# A helical minibinder against a Pseudomonas AraC family regulator

Our target was an AraC family transcription regulator from Pseudomonas, possibly just one domain of it: MVRAQGAENVTQKEAPRPETGDLLTVTRRCVFDRLHLWLADNLSRSDLCVDLLARQMHMSRRNFARRYKEKTCRTPAKTIEIFRLIAARRMLENSLQNIDQIACACGFGDEERMRATFQRHLAVSPRDYRGRFGRASPQDGRAQSSG

We began with this 85-residue minibinder: QERSDFEWIALKIYLDFSELFELLLKKLKKLKNKKEKKLVKKTFVELFKKYARKYTGKGDVSDSEADRAFKFFLKLARLNFRFRR

The predicted pose of the binder on its target:
Amino acid sequence: MVRAQGAENVTQKEAPRPETGDLLTVTRRCVFDRLHLWLADNLSRSDLCVDLLARQMHMSRRNFARRYKEKTCRTPAKTIEIFRLIAARRMLENSLQNIDQIACACGFGDEERMRATFQRHLAVSPRDYRGRFGRASPQDGRAQSSG
Amino acid sequence: QERSDFEWIALKIYLDFSELFELLLKKLKKLKNKKEKKLVKKTFVELFKKYARKYTGKGDVSDSEADRAFKFFLKLARLNFRFRR
Repeated sequence: MVRAQGAENVTQKEAPRPETGDLLTVTRRCVFDRLHLWLADNLSRSDLCVDLLARQMHMSRRNFARRYKEKTCRTPAKTIEIFRLIAARRMLENSLQNIDQIACACGFGDEERMRATFQRHLAVSPRDYRGRFGRASPQDGRAQSSG
Repeated sequence: QERSDFEWIALKIYLDFSELFELLLKKLKKLKNKKEKKLVKKTFVELFKKYARKYTGKGDVSDSEADRAFKFFLKLARLNFRFRR
């Protein structure tokens, strides 16, 4: 999950720390956990695609896509879209960057592509999402706390 | 098109915790287990009350409001699974 990447809040406390052996077991629970960490750090790449994910796993595209869907119940392409969407909404909440800057930073390329993805997945626009959960101007943005 | 406060809060919860809820929903689809359905709903309702207080300042929310928000949350989860394939 990307939520802890740029901004921390008071609820950032860690779960109880198991012994080292338990941590290794948790880390190996899903074969794609390392891929997902890499993906979260590489969302802005314009060459990000299913083939690139397969290369990270040292697998053919066909084998990767099949095994990924078996394990995660999602296609790799859908996973890329979801990770980008999650990163973008965090920036909409936590920064004052304009919509085009966020779209570029998250790998959508431009505002229109990001808007299409938001509409398809969430049925809201990035601008409307920011209006609800984003940082407010000093005038009266305290109707609810932004995280 | 207008969204109620409940729908906005459900959307926020979905985005903040999508991996957790998606894993539980996969279990529900696979096992059709009533206990796990209750667990997913209980978890959502607890988060919904905390988020509602945080983002609206309102104290209590009714069970009816929480149920409506949960239905919207489930709709969001299914939209992500309803891609043509």

The site was mostly helical. Binder helix 1 ran from a largely nonpolar target patch of L122, V124, Y129 and F133, past R89 and E93, to a loop carrying C73 and R74. Binder helix 3 and the tail after it lay near the target's R120 and H121.

No assay was run: all structures and binding outcomes were computational predictions, not measurements.

## Helix 1 and its neighbors

The first variant carried R to P at position 3, L to I at 15, E to F at 19 and F to W at 81. On the target, the old arginine had hydrogen-bonded to the L122 and A123 backbone, and the leucine had met R89, L122 and Y129. The glutamate and phenylalanine had only grazed the surface.

Given these mutations, the model expected improved binding, and this became the current lead. The binder repositioned, with its P3 against target V124, its I15 against L85 and R89, and its W81 without a lasting contact. Its new F19 lay against target R74 and F83. That added packing plausibly helped, though no mutation was isolated.

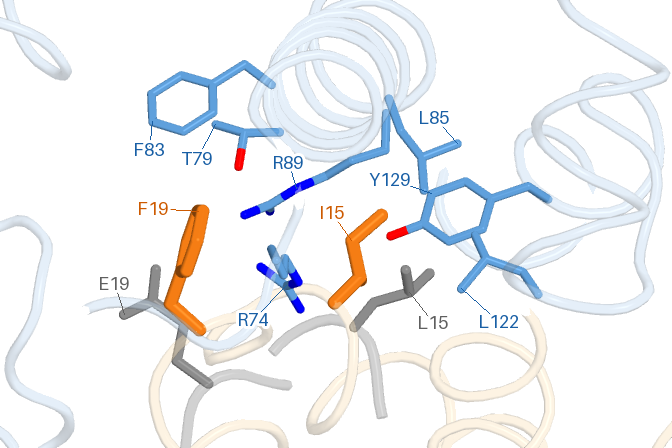
L to I at 15 and E to F at 19 near target R74, F83, L85 and R89, with old side chains gray, new ones orange and target residues blue. Only one of the repeated predictions is pictured each time, with dashes for its possible hydrogen bonds; the text follows the consensus of the predictions, so the two can differ.

Next we tried F to V at position 19, the ring against target R74 and F83, with K to M at 50, a lysine salt-bridged to the target's E19. Binding dropped sharply, per the model, which could not place the binder reliably. A smaller side chain and a lost charge pair were both possible causes.

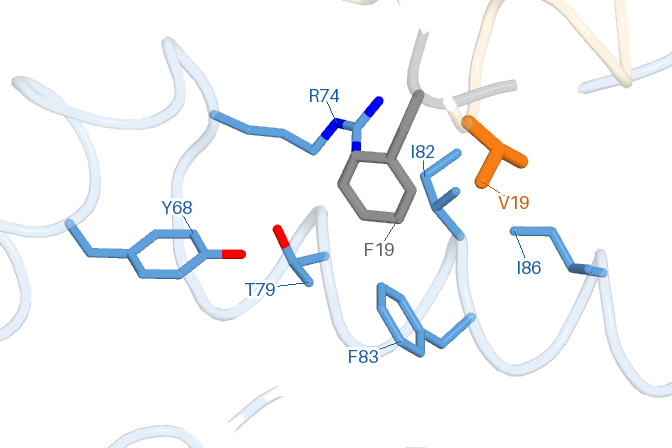
F to V at 19 beside target R74, I82, F83 and I86.

Then came S to T at position 18 and K to D at 50, which had made a backbone hydrogen bond with target R74 and the salt bridge with target E19, respectively. The predicted verdict was destabilizing. The threonine reached target I86, but the aspartate found no partner. As the binder moved, its F19 left target R74 and its N80 lost its hydrogen bonds to target H121, probably outweighing the gain.

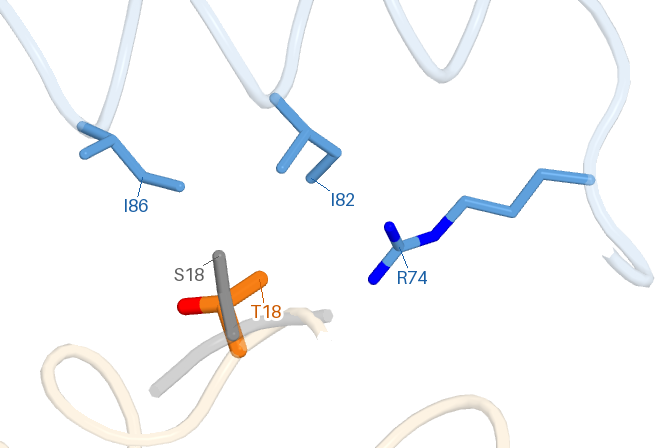
S to T at 18 with target R74, I82 and I86.

We then changed W to E at position 8, L to Y at 11, L to H at 20 and L to Q at 24. The first two had covered the target patch around V124 and Y129, and the others had touched the stretch around target T27. The predicted affinity trailed the current lead's by far, and no trustworthy complex emerged. Making so much nonpolar surface more polar likely undermined the interface.

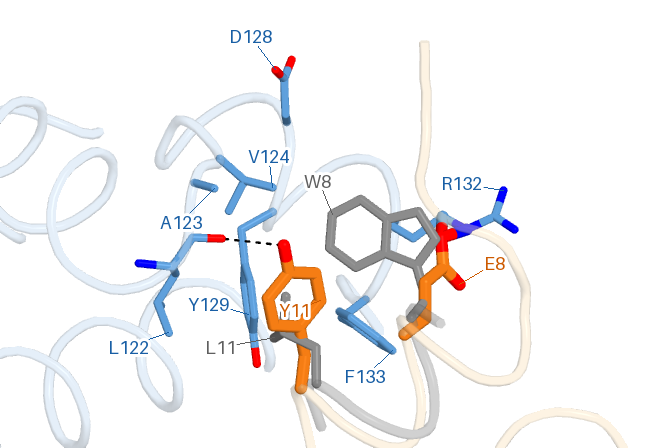
W to E at 8 and L to Y at 11 over target L122, V124, Y129 and F133.

## Helix 3 and the target backbone

The next variant was L to R at position 79, where the leucine had only brushed target R120 and A123. Modeling suggested that the binder gained affinity, and this became the current lead. The arginine hydrogen-bonded to the backbone of target Q119 and R120 and rested against A123. Its long reach and hydrogen-bond donors apparently suited carbonyls that leucine could not engage.

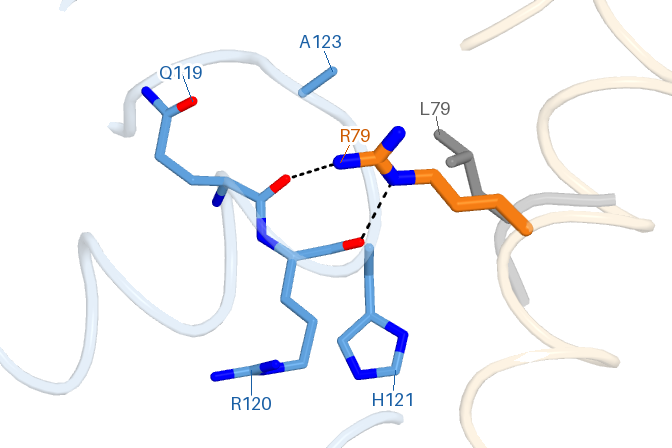
L to R at 79 beside target Q119, R120, H121 and A123.

## Around target R74 and F133

Now consider F to E at position 19, the ring that sat against target R74 and F83. Given this mutation, the model expected greatly diminished binding. The glutamate scarcely reached R74, and the binder shifted, its I15 leaving target L85 and its K26 losing a hydrogen bond to target C73. Despite the nearby positive charge, this spot seemed to want nonpolar bulk.

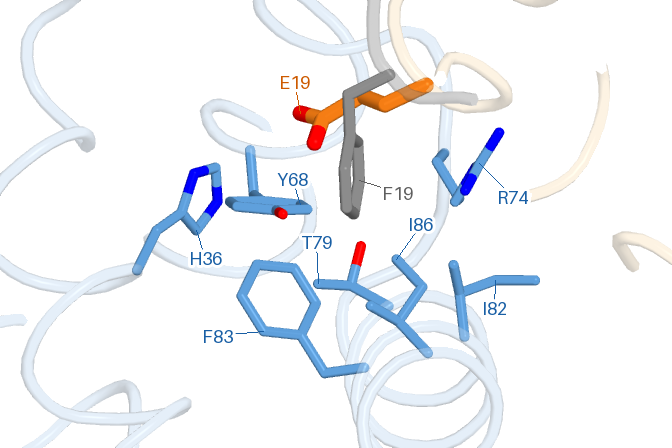
F to E at 19 among target R74, I82, F83 and I86.

We tried L to M at position 20, which had touched target L24 and T27, with Y to V at 55, which had leaned on target F133. Predicted binding fell steeply. The methionine held no contact, the valine only grazed target R132 and F133, and the binder moved. Valine was probably too short to replace the ring, though either mutation could have contributed.

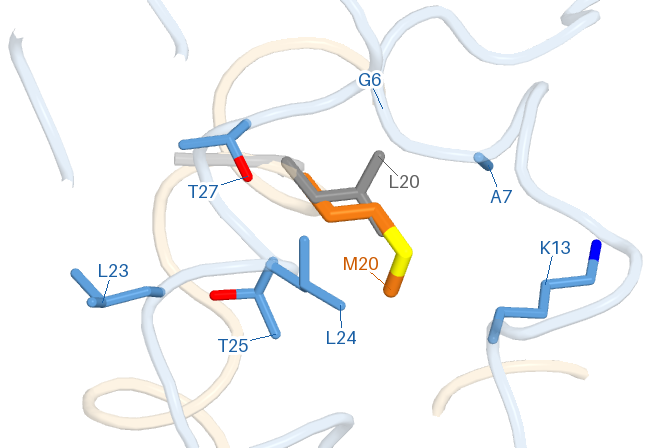
L to M at 20 near target L23, L24, T25 and T27.

Another variant combined L to F at position 11, F to L at 19, K to E at 50 and R to Y at 85. Position 11 had fitted against target L122, V124 and Y129, and 19 against R74 and F83. The lysine had been just touching target E19, and the arginine had no stable partner. The computed verdict was strongly destabilizing, with no dependable binding mode. Crowding at 11 or losing the ring at 19 might have been responsible.

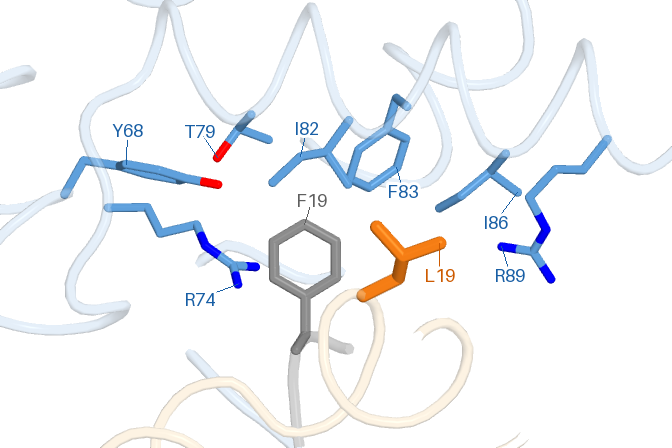
F to L at 19 beside target R74, I82, F83 and I86.

## The binder's tail and helix 2

Next was F to S at position 83, a tail residue that had rested on target R120. The predicted affinity roughly equaled that of the current lead, which we kept. The binder resettled, and the serine hydrogen-bonded to target K69. The ring therefore looked dispensable.

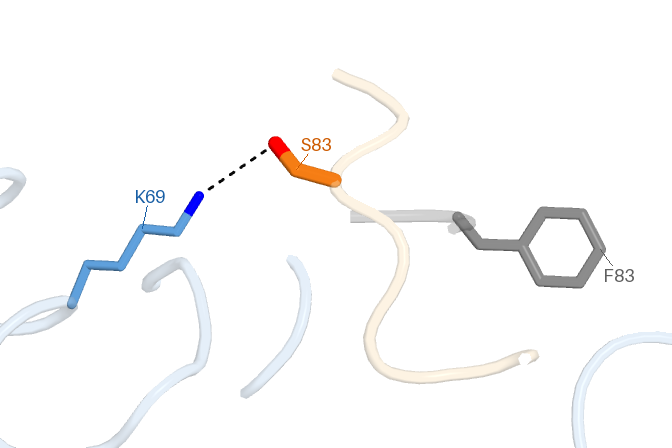
F to S at 83 near target K69, with the old binder laid onto the new pose.

We then made L to M at position 39, which had touched target L23, and R to A at 84, which had hydrogen-bonded to the target's C73 backbone. Modeling suggested a gain in affinity, and this became the current lead. Neither new side chain held a contact, but as the binder adjusted, its F19 gained target I86 and its F83 left target R120. The benefit may have been indirect, through better seating of helix 1.

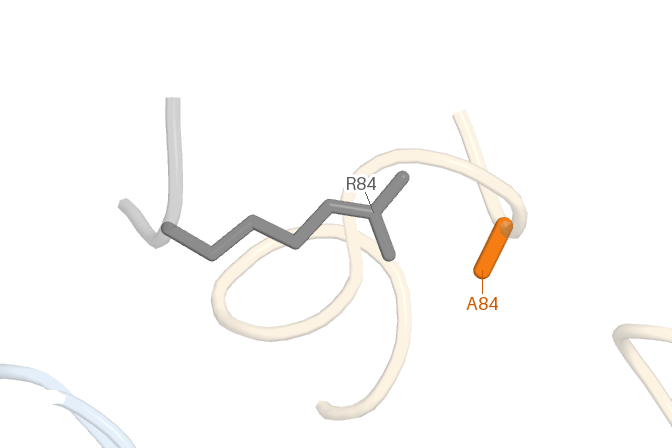
R to A at 84, with the old binder laid onto the new pose and no target residue close enough to draw.

## Along the face of helix 1

The next variant had K to L at position 12, L to F at 23, K to R at 54 and Y to F at 55. The lysine at 12 had formed a salt bridge with target E93, close to R89. Position 23 had touched target V26, 55 had touched F133, and 54 had been free.

Given these mutations, the model expected much weaker binding. The leucine met target R89 and F133 without the salt bridge, and the new arginine approached the like-charged target R135. Binder W8 also slid off target D128 and Y129. Any of these could have hurt.

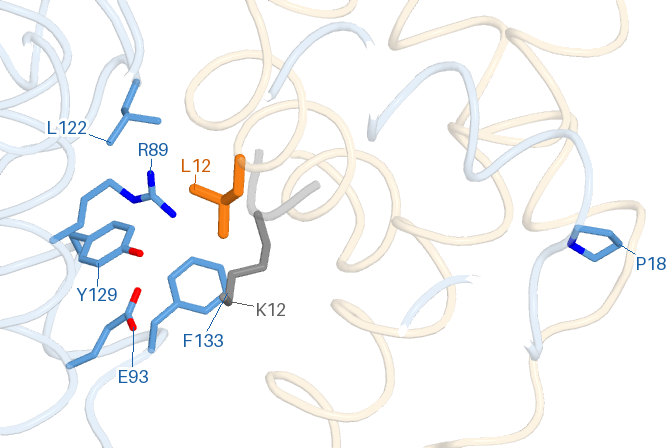
K to L at 12 beside target R89, E93 and F133.

We tried Y to F at position 14, which had rested on target L122, with F to Y at 21, which had no regular contact. Binding declined, per the model. Position 14 kept L122, and the new tyrosine skimmed target R74 and I82, both of which binder F19 lost. That displacement was a plausible cause.

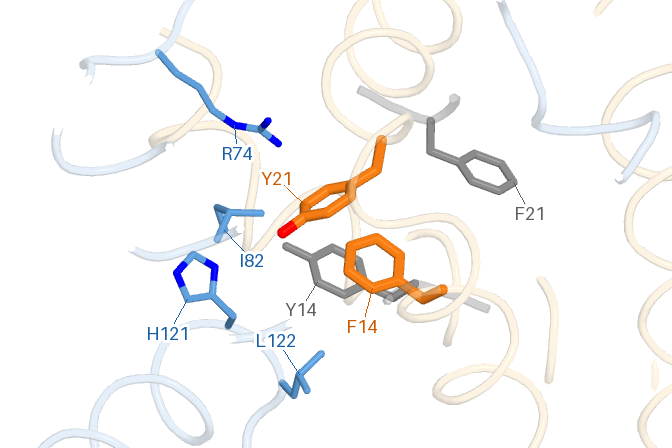
Y to F at 14 and F to Y at 21 with target R74, I82, H121 and L122.

Then came D to E at position 5, K to R at 12, L to I at 20 and Y to F at 51. The first two had formed salt bridges with target R132 and E93, while 20 had grazed target T25 and V26, and 51 had been free. The predicted verdict was strongly destabilizing. Both bridges survived, but binder I15 left target L85 and binder F19 left target I86. Preserving charge apparently did not preserve the fit.

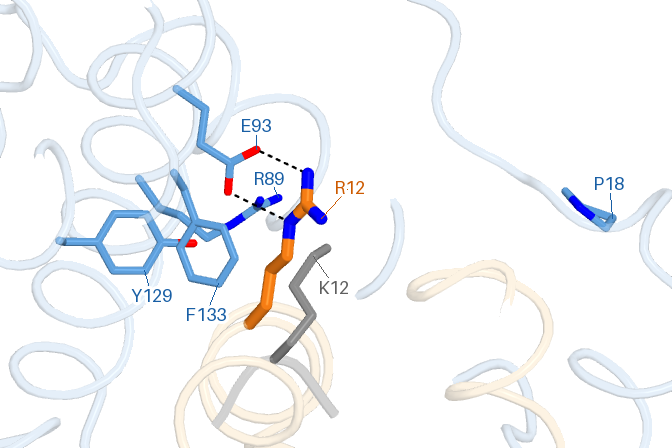
K to R at 12 beside target R89, E93 and F133.

We next combined I to L at position 15, F to M at 17, F to E at 19 and R to G at 82. Position 15 had met target L85, I86 and R89, and 19 had met R74, I82, F83 and I86; the others had contributed little contact. The computed affinity fell far short of the current lead's. The leucine turned toward target L122 and Y129, and the glutamate held nothing. Losing the ring, costly on its own earlier, likely mattered again.

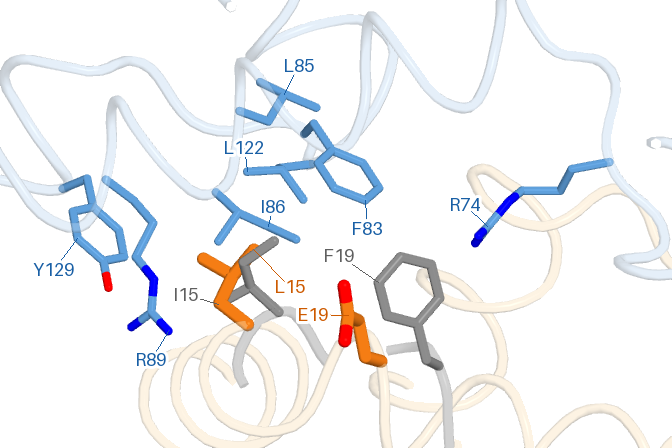
I to L at 15 and F to E at 19 with target R74, F83, I86, R89 and L122.

Another variant paired I to L at position 15, from its seat on target L85, I86 and R89, with W to F at 81, which had no settled contact. Modeling suggested that the binder lost affinity. The leucine again took up target R89, L122 and Y129, and the phenylalanine reached R74. Binder F19 lost target I82 and I86, suggesting a poorer seat for the helix.

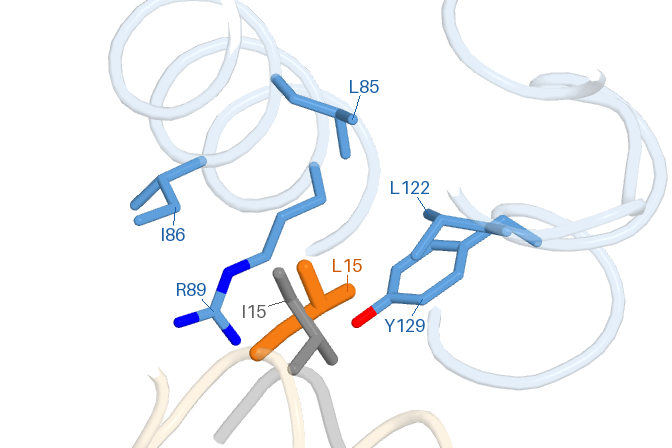
I to L at 15 among target L85, I86, R89, L122 and Y129.

## The margins of the interface

We changed F to Y at position 21 and A to G at 69, neither of which had held a target contact. Given this pair, the model expected diminished binding. The tyrosine found target L23, but binder I15 and F19 both lost target I86, and F19 also lost I82. Glycine may have loosened helix 3, although the earlier variant with this tyrosine had also fared poorly.

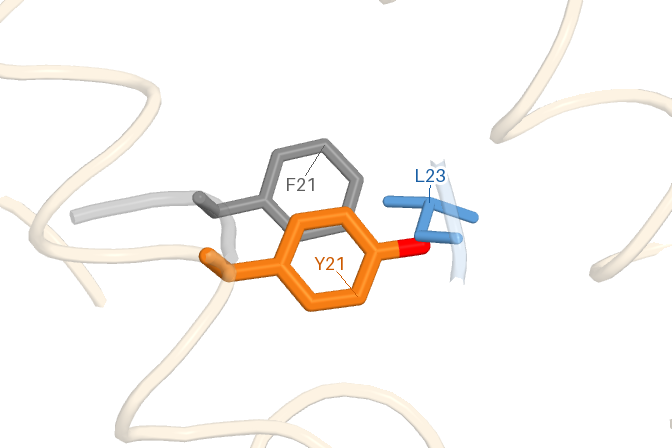
F to Y at 21 beside target L23.

We tried E to I at position 22, which had formed a salt bridge with target R74. Predicted binding dropped sharply. The isoleucine still touched R74 but could not pair with its charge, and binder F19 lost target I82 and I86. The bridge probably helped hold this stretch of helix in place.

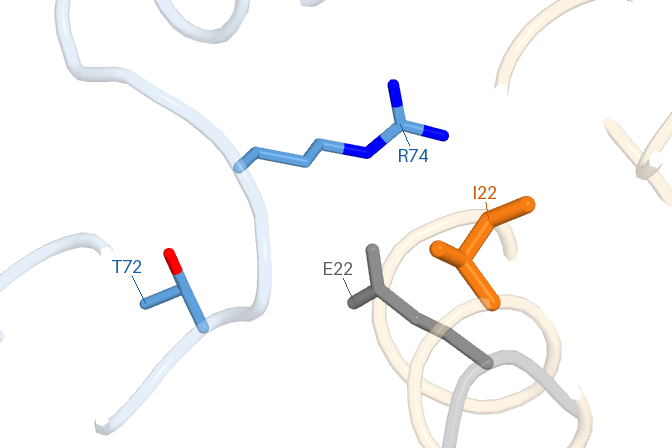
E to I at 22 with target T72 and R74.

Then came K to R at position 27, where the lysine had no persistent contact. The computed verdict was destabilizing. The arginine brushed target T27, while binder L23 gained target T72 and binder F19 lost target I86. The contacts did not explain why so mild a mutation moved the binder.

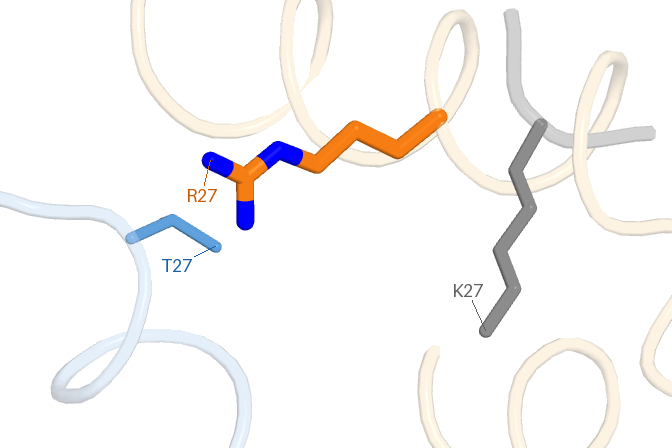
K to R at 27 near target T27.

We also paired I to L at position 15, the contact with target L85, I86 and R89, with L to S at 24, which had no steady partner. The predicted affinity lagged far behind the current lead's. The leucine once more met target R89, L122 and Y129, while the serine made no lasting contact. Serine might have weakened the binder's own helix, but the two effects could not be separated.

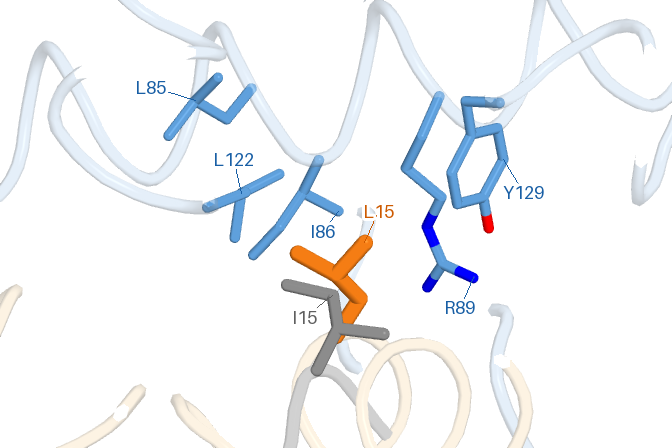
I to L at 15 with target L85, I86, R89, L122 and Y129.

## What this target wants

The best design overall was the one that added methionine at 39 and alanine at 84: QEPSDFEWIALKIYIDFSFLFELLLKKLKKLKNKKEKKMVKKTFVELFKKYARKYTGKGDVSDSEADRAFKFFLKLARRNWRFAR

It also retained P3, I15, F19, R79 and W81 from earlier leads. It was predicted to bind far better than the start, with a confidently modeled interface.

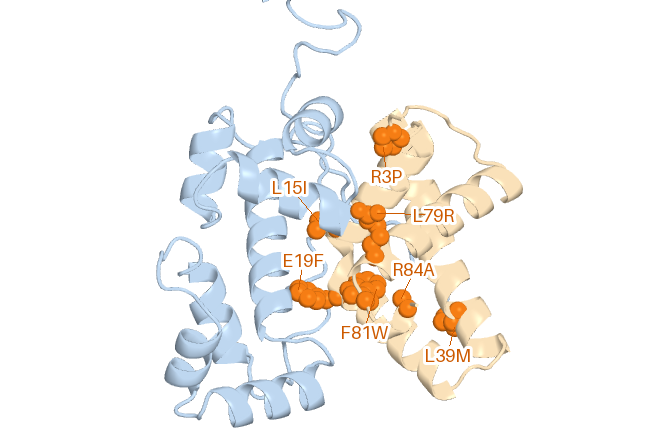
The final complex, with the target pale blue, the binder pale orange and side chains that differ from the start as orange spheres.

The predictions favored a nonpolar face on helix 1. Binder W8, L11 and Y14 covered the target's L122, V124 and Y129 patch, with binder Y55 against target F133, though these were only mutated in combinations. Phenylalanine at 19 lay against target R74, I82, F83 and I86. Isoleucine at 15 sat beside it, and every return to leucine lost ground, always alongside other mutations.

Among polar contacts, the clearest predicted preferences were glutamate at 22 for target R74 and arginine at 79 for the target's Q119 and R120 backbone. Binder D5, K12 and D16 paired with target R132, E93 and R89, respectively, and binder N80 hydrogen-bonded to target H121. The tail tolerated serine at 83.

The predictions argued against an acid at 19, a nonpolar replacement at 22, and making the nonpolar face polar. They also urged caution with mild mutations at the margins, which often pulled binder F19 away from target I82 or I86.